Client: What are the sequences, and how does the starting binder sit?

Consultant: The target is UPF0102 protein GX096_11730 from a Clostridiales bacterium: MNNERITPYAKGILGESRACEYLCQRGMTPLFQRVHSPFGEIDLVMMDQDILVMAEVKTREKATLESAMLSITPAKQKRLVLTARHFLGEHAEYAEHMVRFDIVLITKEGIYHLPNAFEA

The starting design is a 93-residue minibinder: SSSSSDALRVRELAELLAEGKVKNPLDAFREMSEIVEANPENEVLREFRELIREALREAIREAQEKGISFSAALRKAAKKLAKEFREVPRRSQ

Folding the sequences together gives this model.
């Protein structure tokens, strides 16, 4: 594999791993990665104390922080919520946990964690 | 021509957000940004654009540095933003 050329798929996996490590360093526990449903995908599922966190990872090399953050549309939010509900239907062990939706932005300036970026 | 209605809508969104009448603050910021970016030639909307960008950067920094709710940081930034919009003159109408 040529280290100077990273495919979009490989860059996405690297971004999710970087986000997971970043969140772990901030005290979260990793539970799942790339959780699929008929409605979409959740990049990371983490535990933050008693809160179940559904994290969307956005890698944007050339976008401003503002534009990258604003790319999380209502349609994307809805797909994340539907996928989270599907996940909870398959994982009764988390039925009593509160759920939070976070964004992790990866840019050339750094990694930014935005807790509770939107509500269901 | 329709620039005065665009400026009015942006002011309205900031007020609604500051009053806690918007479920997801990110959506209101996105709509405000779309309006100001679509009108790069309008002097009032250019000023709004810079204020919106500053508000977003401040909310991002606050959420990142303090680990607090991003939605809460956006609402706080919107209260300041609504006040700043009131200080922008309506001269270009």
């Amino acid at each position: 594999m040529n280290n100077e050329r990273i495919t979009p798929y490989a860059k996405g996996i690297l971004g999710e791993s970087r986000a997971c490590e970043y969140l772990c360093q901030r005290g979260m526990t990793p539970l799942f990665q790339r959780v699929h449903s008929p409605f979409g995908e959740i990049d990371l599922v983490m535990m933050d104390q008693d809160i179940l966190v559904m994290a969307e990872v956005k890698t944007r090399e050339k976008a401003t922080l503002e534009s990258a953050m604003l790319s999380i549309t209502p349609a994307k939010q809805k797909r994340l919520v539907l996928t989270a509900r599907h996940f909870l239907g398959e994982h009764a062990e988390y039925a009593e946990h509160m759920v939070r939706f976070d964004i992790v932005l990866i840019t050339k300036e750094g990694i930014y964690h935005l807790p509770n970026a939107f509500e269901a | 021509s329709s620039s005065s209605s665009d400026a009015l809508r942006v002011r309205e969104l900031a007020e609604l957000l500051a009053e806690g009448k918007v479920k997801n603050p990110l959506d209101a910021f996105r709509e405000m940004s779309e309006i100001v970016e679509a009108n790069p030639e309008n002097e009032v909307l250019r000023e709004f654009r810079e204020l919106i960008r500053e508000a977003l950067r401040e909310a991002i920094r606050e959420a990142q540095e303090k680990g607090i709710s991003f939605s809460a940081a956006l609402r706080k930034a919107a209260k300041k933003l609504a006040k700043e919009f009131r200080e922008v003159p309506r001269r270009s109408q």

All structures and binding effects here are computed, not measured. Binder helix 2 lies against target M69, P74 and Q77, while helix 3 crosses L65, E66, L70 and the strand from I111 to L114. The start of helix 4 and the loop before it meet target P115 to A117, and binder K23 and N24 reach the target's tail.

Client: How would Q64->H in the binder change the interaction?

Consultant: It is predicted to strengthen it. In helix 3, glutamine hydrogen-bonds to target Y22, R26 and the backbone of I111 and H113, and rests against Y112. Histidine keeps only the H113 bond and the Y112 contact, so its rigid ring may simply fit this strand better. This candidate becomes the parent sequence.

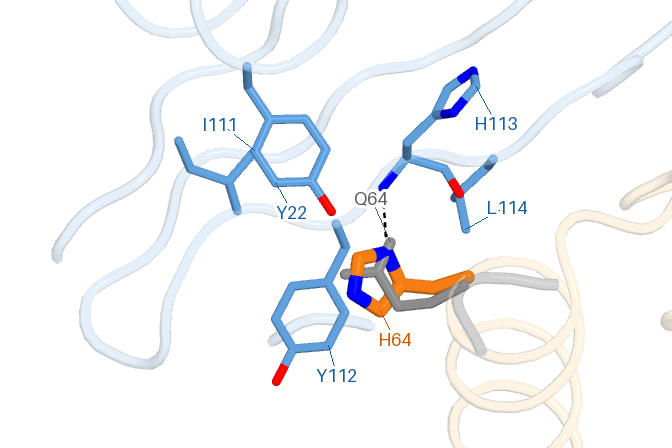
Q64->H near target Y22, Y112 and H113, with the old side chain gray, the new one orange and target residues blue. Only one of the repeated predictions is pictured each time, with dashes for its possible hydrogen bonds; the description keeps to bonds found in a majority of the models.

Client: Is the A7->I candidate a stronger binder than the parent sequence?

Consultant: No, it is predicted to be equivalent. Neither residue makes lasting target contact from this spot in helix 1, so alanine stays.

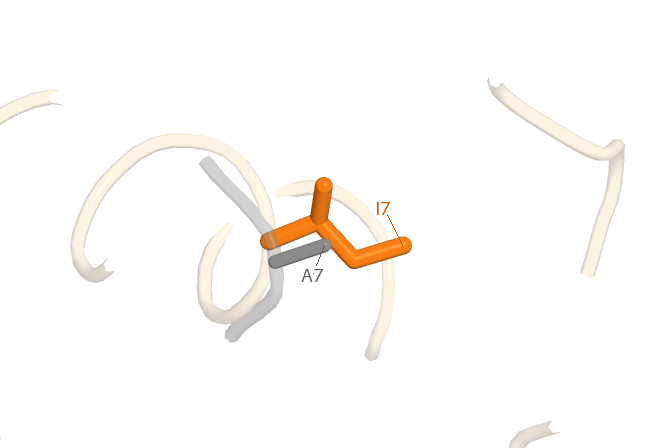
A7->I, with no target residue close enough to draw.

Client: Is F85->L neutral for binding?

Consultant: Yes, computationally neutral. Both side chains in helix 4 are off the interface. Binder K23 loses its bond to the target's A120 backbone, at no apparent cost. Phenylalanine stays.

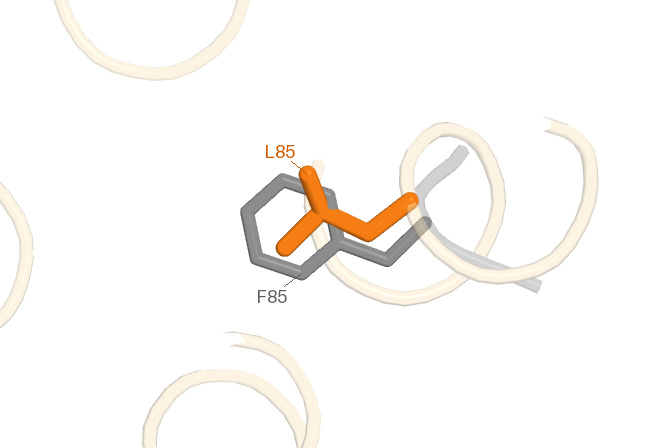
F85->L, with no target residue nearby.

Client: Does H64->K raise, lower or preserve binding?

Consultant: It lowers predicted binding. Lysine still lies against target Y112, but bonds to the backbone of I111 instead of H113. With both glutamine and lysine behind histidine, I infer that a compact ring suits this site better than a flexible chain. Histidine stays.

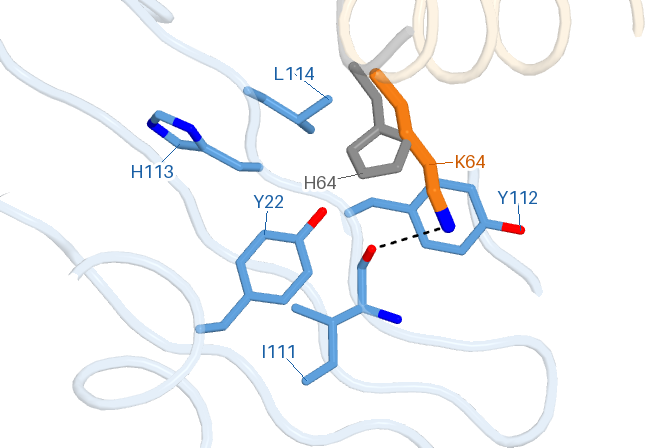
H64->K beside target I111, Y112 and H113.

Client: What does D27->S do to affinity?

Consultant: It leaves predicted affinity alone. Aspartate in helix 2 hydrogen-bonds to target Q77, whereas the shorter serine only grazes Q77 and P74. Bonds from binder K23 to target A120 and binder R30 to target I72 also go. These seem dispensable, though the substitution is not kept.

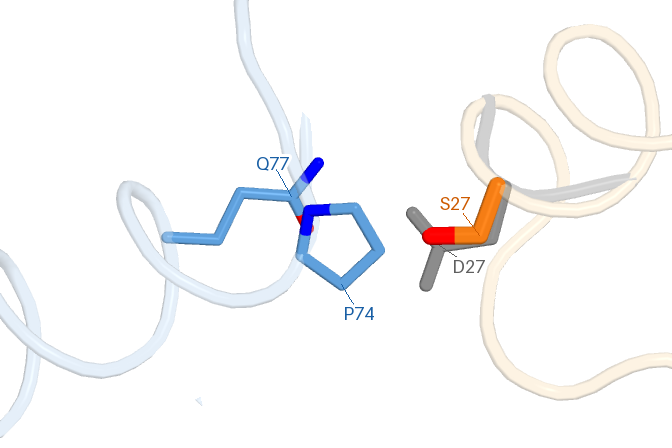
D27->S beside target P74 and Q77.

Client: How would R57->N change the interaction?

Consultant: It likely wouldn't, by the prediction. Arginine's salt bridge from helix 3 to target E66 becomes a hydrogen bond, suggesting that an uncharged polar partner is enough. Arginine stays.

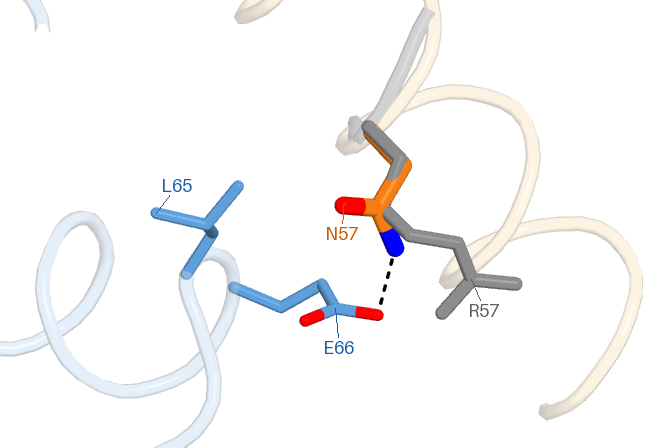
R57->N beside target L65 and E66.

Client: Is the S69->L candidate stronger than the parent sequence?

Consultant: No, it is predicted to be far weaker. Serine, in the loop before helix 4, hydrogen-bonds to target N116. Leucine still touches N116 but has no hydroxyl to offer. Binder S71 also loses its side-chain bonds to the backbone of target N116 and A117, and K23 loses its A120 bond. The bulky, nonpolar group probably disrupts a small network of hydrogen bonds, so serine stays.

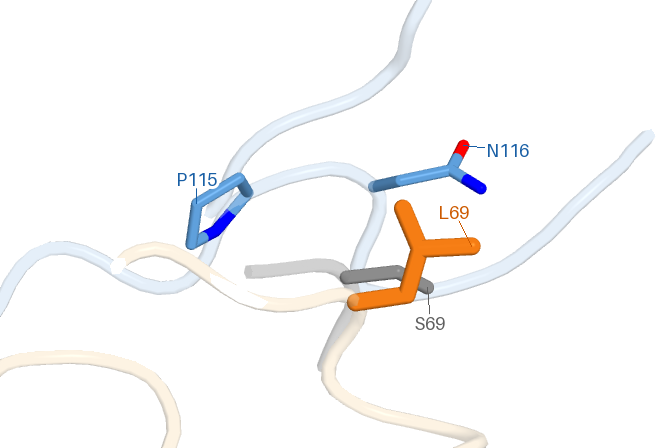
S69->L beside target P115 and N116.

Client: Is S33->V a neutral change?

Consultant: Yes, as modelled. Serine in helix 2 only brushes target L70, while valine settles against it. That nonpolar pairing is chemically sensible but brings no clear gain, and serine stays.

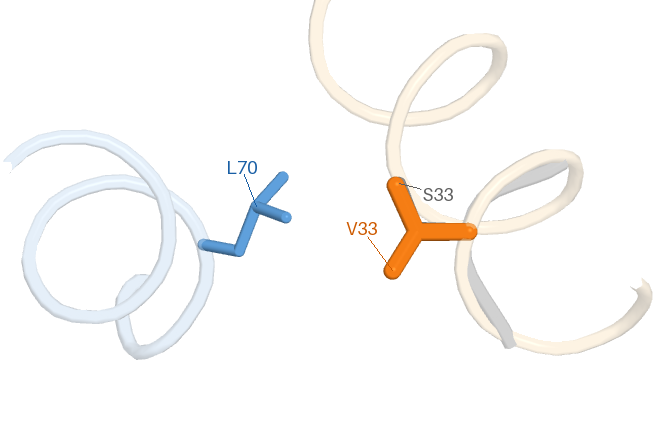
S33->V beside target L70.

Client: Does F70->V raise, lower or preserve binding?

Consultant: It lowers it in the prediction. At the start of helix 4, valine keeps phenylalanine's contacts with target M69, L114 and A117, and its backbone bond to P115. However, neighboring binder S71 loses its side-chain bonds to target N116 and A117. Valine branches close to the backbone, which may disturb the local geometry. Phenylalanine stays.

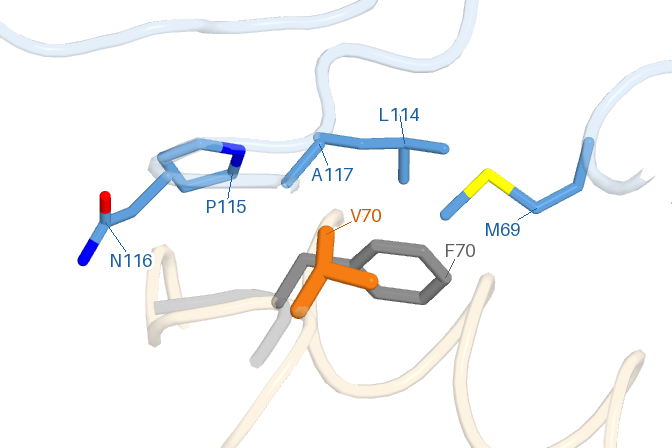
F70->V among target M69, L114, P115 and A117.

Client: What does S33->A do to affinity?

Consultant: Computed affinity is essentially unchanged. Alanine, like serine, makes only glancing contact with target L70, so the hydroxyl seems unimportant. The parent sequence stands.

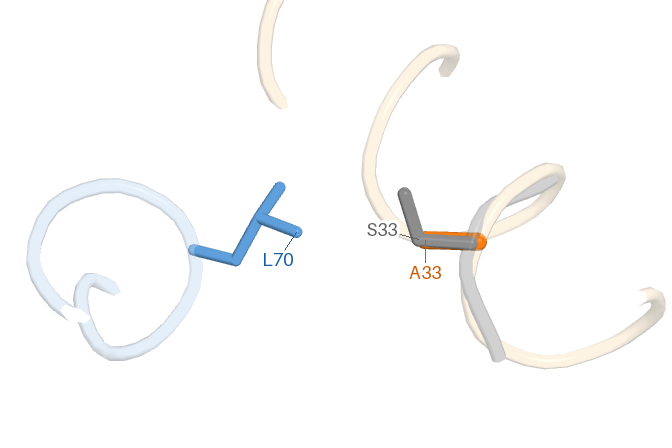
S33->A beside target L70.

Client: How would F48->L change the interaction?

Consultant: It is expected to make little difference. Neither residue at this helix 3 position holds on to the target. Binder H64 gains contact with target Y22 and binder K23 loses its A120 bond, but phenylalanine stays.

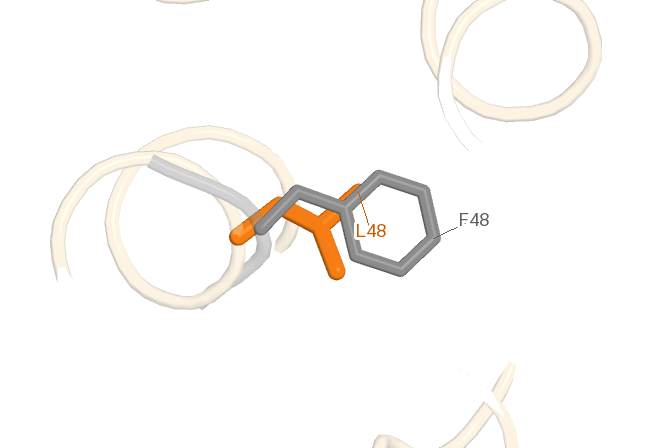
F48->L, with no target residue in range.

Client: Is the R30->W candidate stronger than the parent sequence?

Consultant: Yes, it is predicted to be stronger. In helix 2, arginine lies across target L70, T73 and P74 and bonds to the backbone of L70 and I72. Tryptophan gives up the I72 bond and keeps the rest. Its broad ring plausibly covers this largely nonpolar patch better, while its ring NH can still donate a hydrogen bond. Binder D27 and S33 also gain contact with target P74 and L70 respectively, and binder R57 adds a salt bridge to target E109. This becomes the parent sequence.

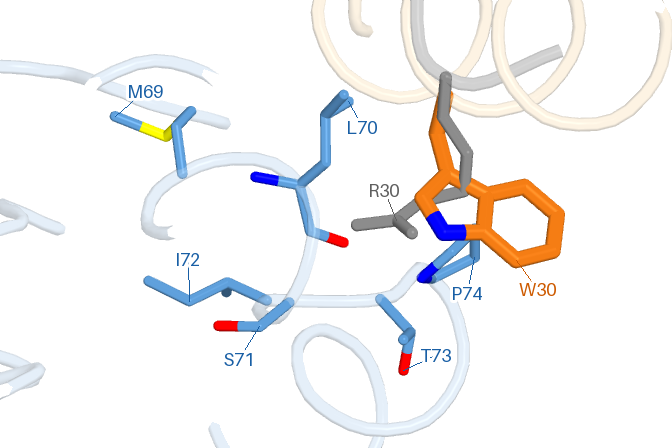
R30->W beside target L70, I72, T73 and P74.

Client: Is F70->S neutral for binding?

Consultant: Yes, it is predicted to be neutral. Serine loses target M69 but still touches L114 and A117, keeps the backbone pairing with P115, and adds side-chain bonds to the backbone of L114 and P115. Binder W30 loses its bond to target L70, and S33 its packing there. Unlike valine in the earlier parent sequence, serine leaves binder S71's bonds intact, so preserving those may matter more than size. Phenylalanine stays.

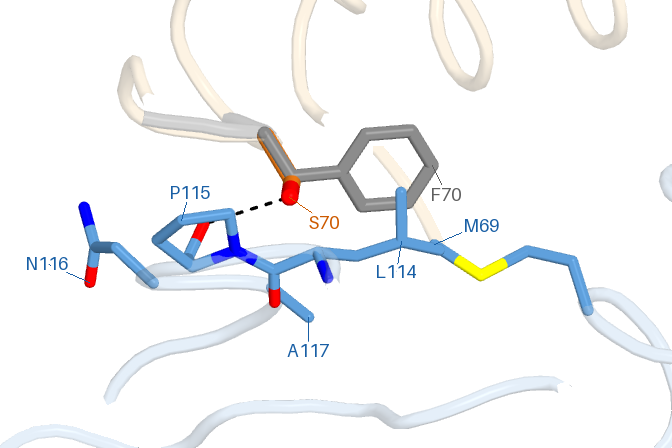
F70->S among target M69, L114, P115 and A117.

Client: Does R61->I raise, lower or preserve binding?

Consultant: It preserves modelled binding. Helix 3 loses this arginine's salt bridge to target E109, and isoleucine only skims L65 and Y112. That bridge appears optional, but the substitution is not adopted.

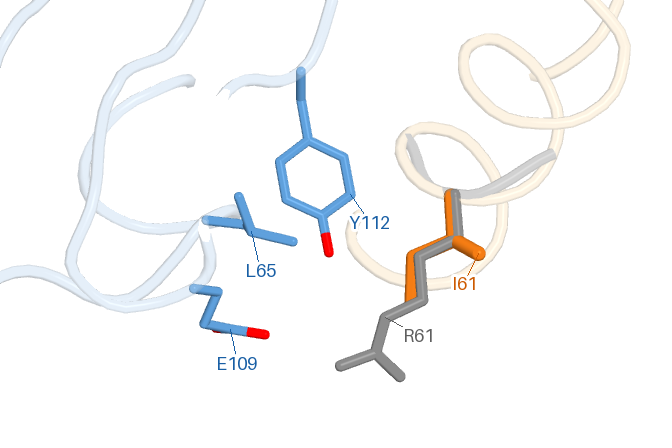
R61->I near target L65, E109 and Y112.

Client: What does S71->T do to affinity?

Consultant: It leaves expected affinity about level. In helix 4, threonine retains both backbone and side-chain bonds to target N116 and loses the one to A117. Keeping a hydroxyl on N116 may be sufficient. Serine stays.

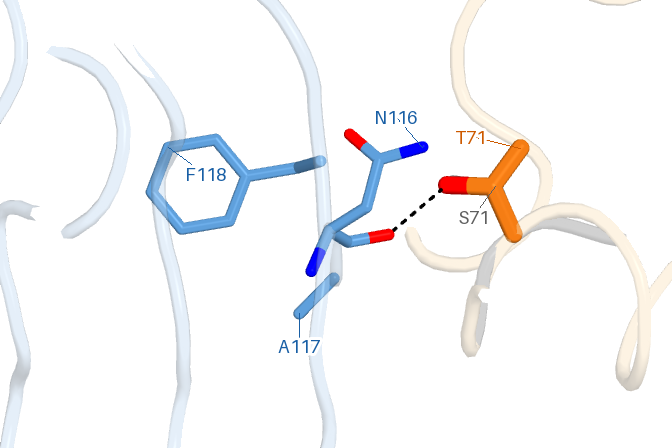
S71->T beside target N116, A117 and F118.

Client: How would E37->D change the interaction?

Consultant: No real change is predicted. The helix 2 side chain shortens and keeps its charge, with no persistent target contact either way. Glutamate stays.

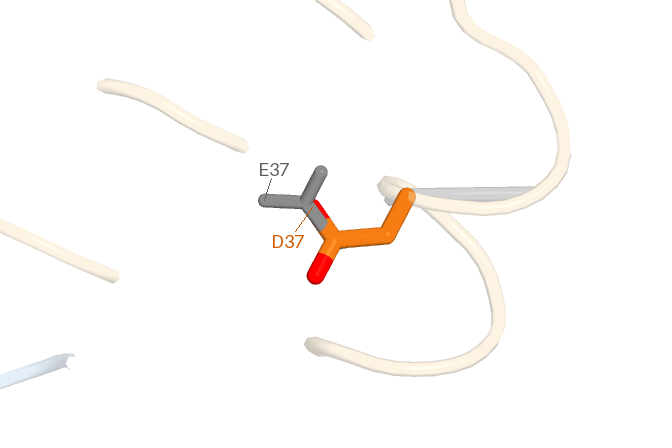
E37->D, with no target residue close by.

Client: Is the S5->E candidate stronger than the parent sequence?

Consultant: No, it is computed to be equivalent. The added charge in helix 1 finds no steady partner on the target, and serine had none either. It is not kept.

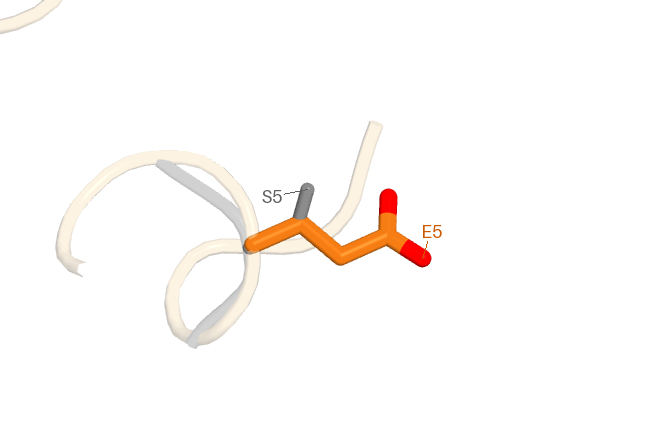
S5->E, with no target residue near enough to show.

Client: Which design comes out best overall?

Consultant: The one carrying Q64->H and R30->W, which has a confidently modelled interface and is predicted to bind better than the start: SSSSSDALRVRELAELLAEGKVKNPLDAFWEMSEIVEANPENEVLREFRELIREALREAIREAHEKGISFSAALRKAAKKLAKEFREVPRRSQ

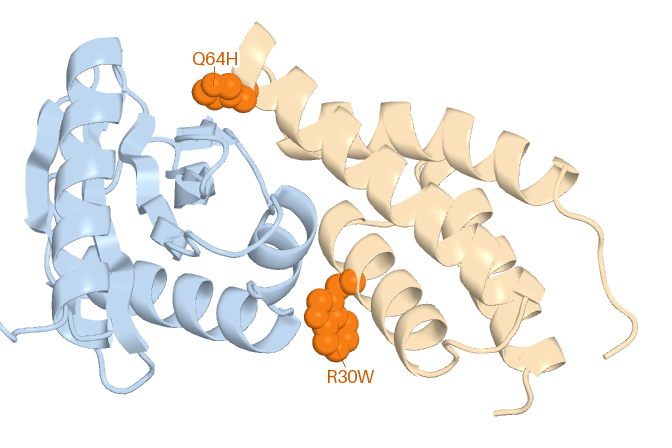
The final complex, with the target pale blue, the binder pale orange and the substituted side chains as orange spheres.

Client: What does this target want from a binder?

Consultant: The predictions favor tryptophan at binder position 30, covering target L70, T73 and P74, and histidine at 64, against target Y112 and the H113 backbone. They also favor hydrogen bonds around target N116, supplied by serine at binder 69 and serine or threonine at 71. Position 70 accepts phenylalanine or serine. Binder L26, L56 and I60 supply nonpolar contacts around target L65, M69, L70 and L114, though their importance is untested.

Binder positions 27, 33, 57 and 61 tolerate the substitutions tried, and those away from the interface bring no predicted gain. The predictions argue against lysine at 64, valine at 70 and, most strongly, leucine at 69.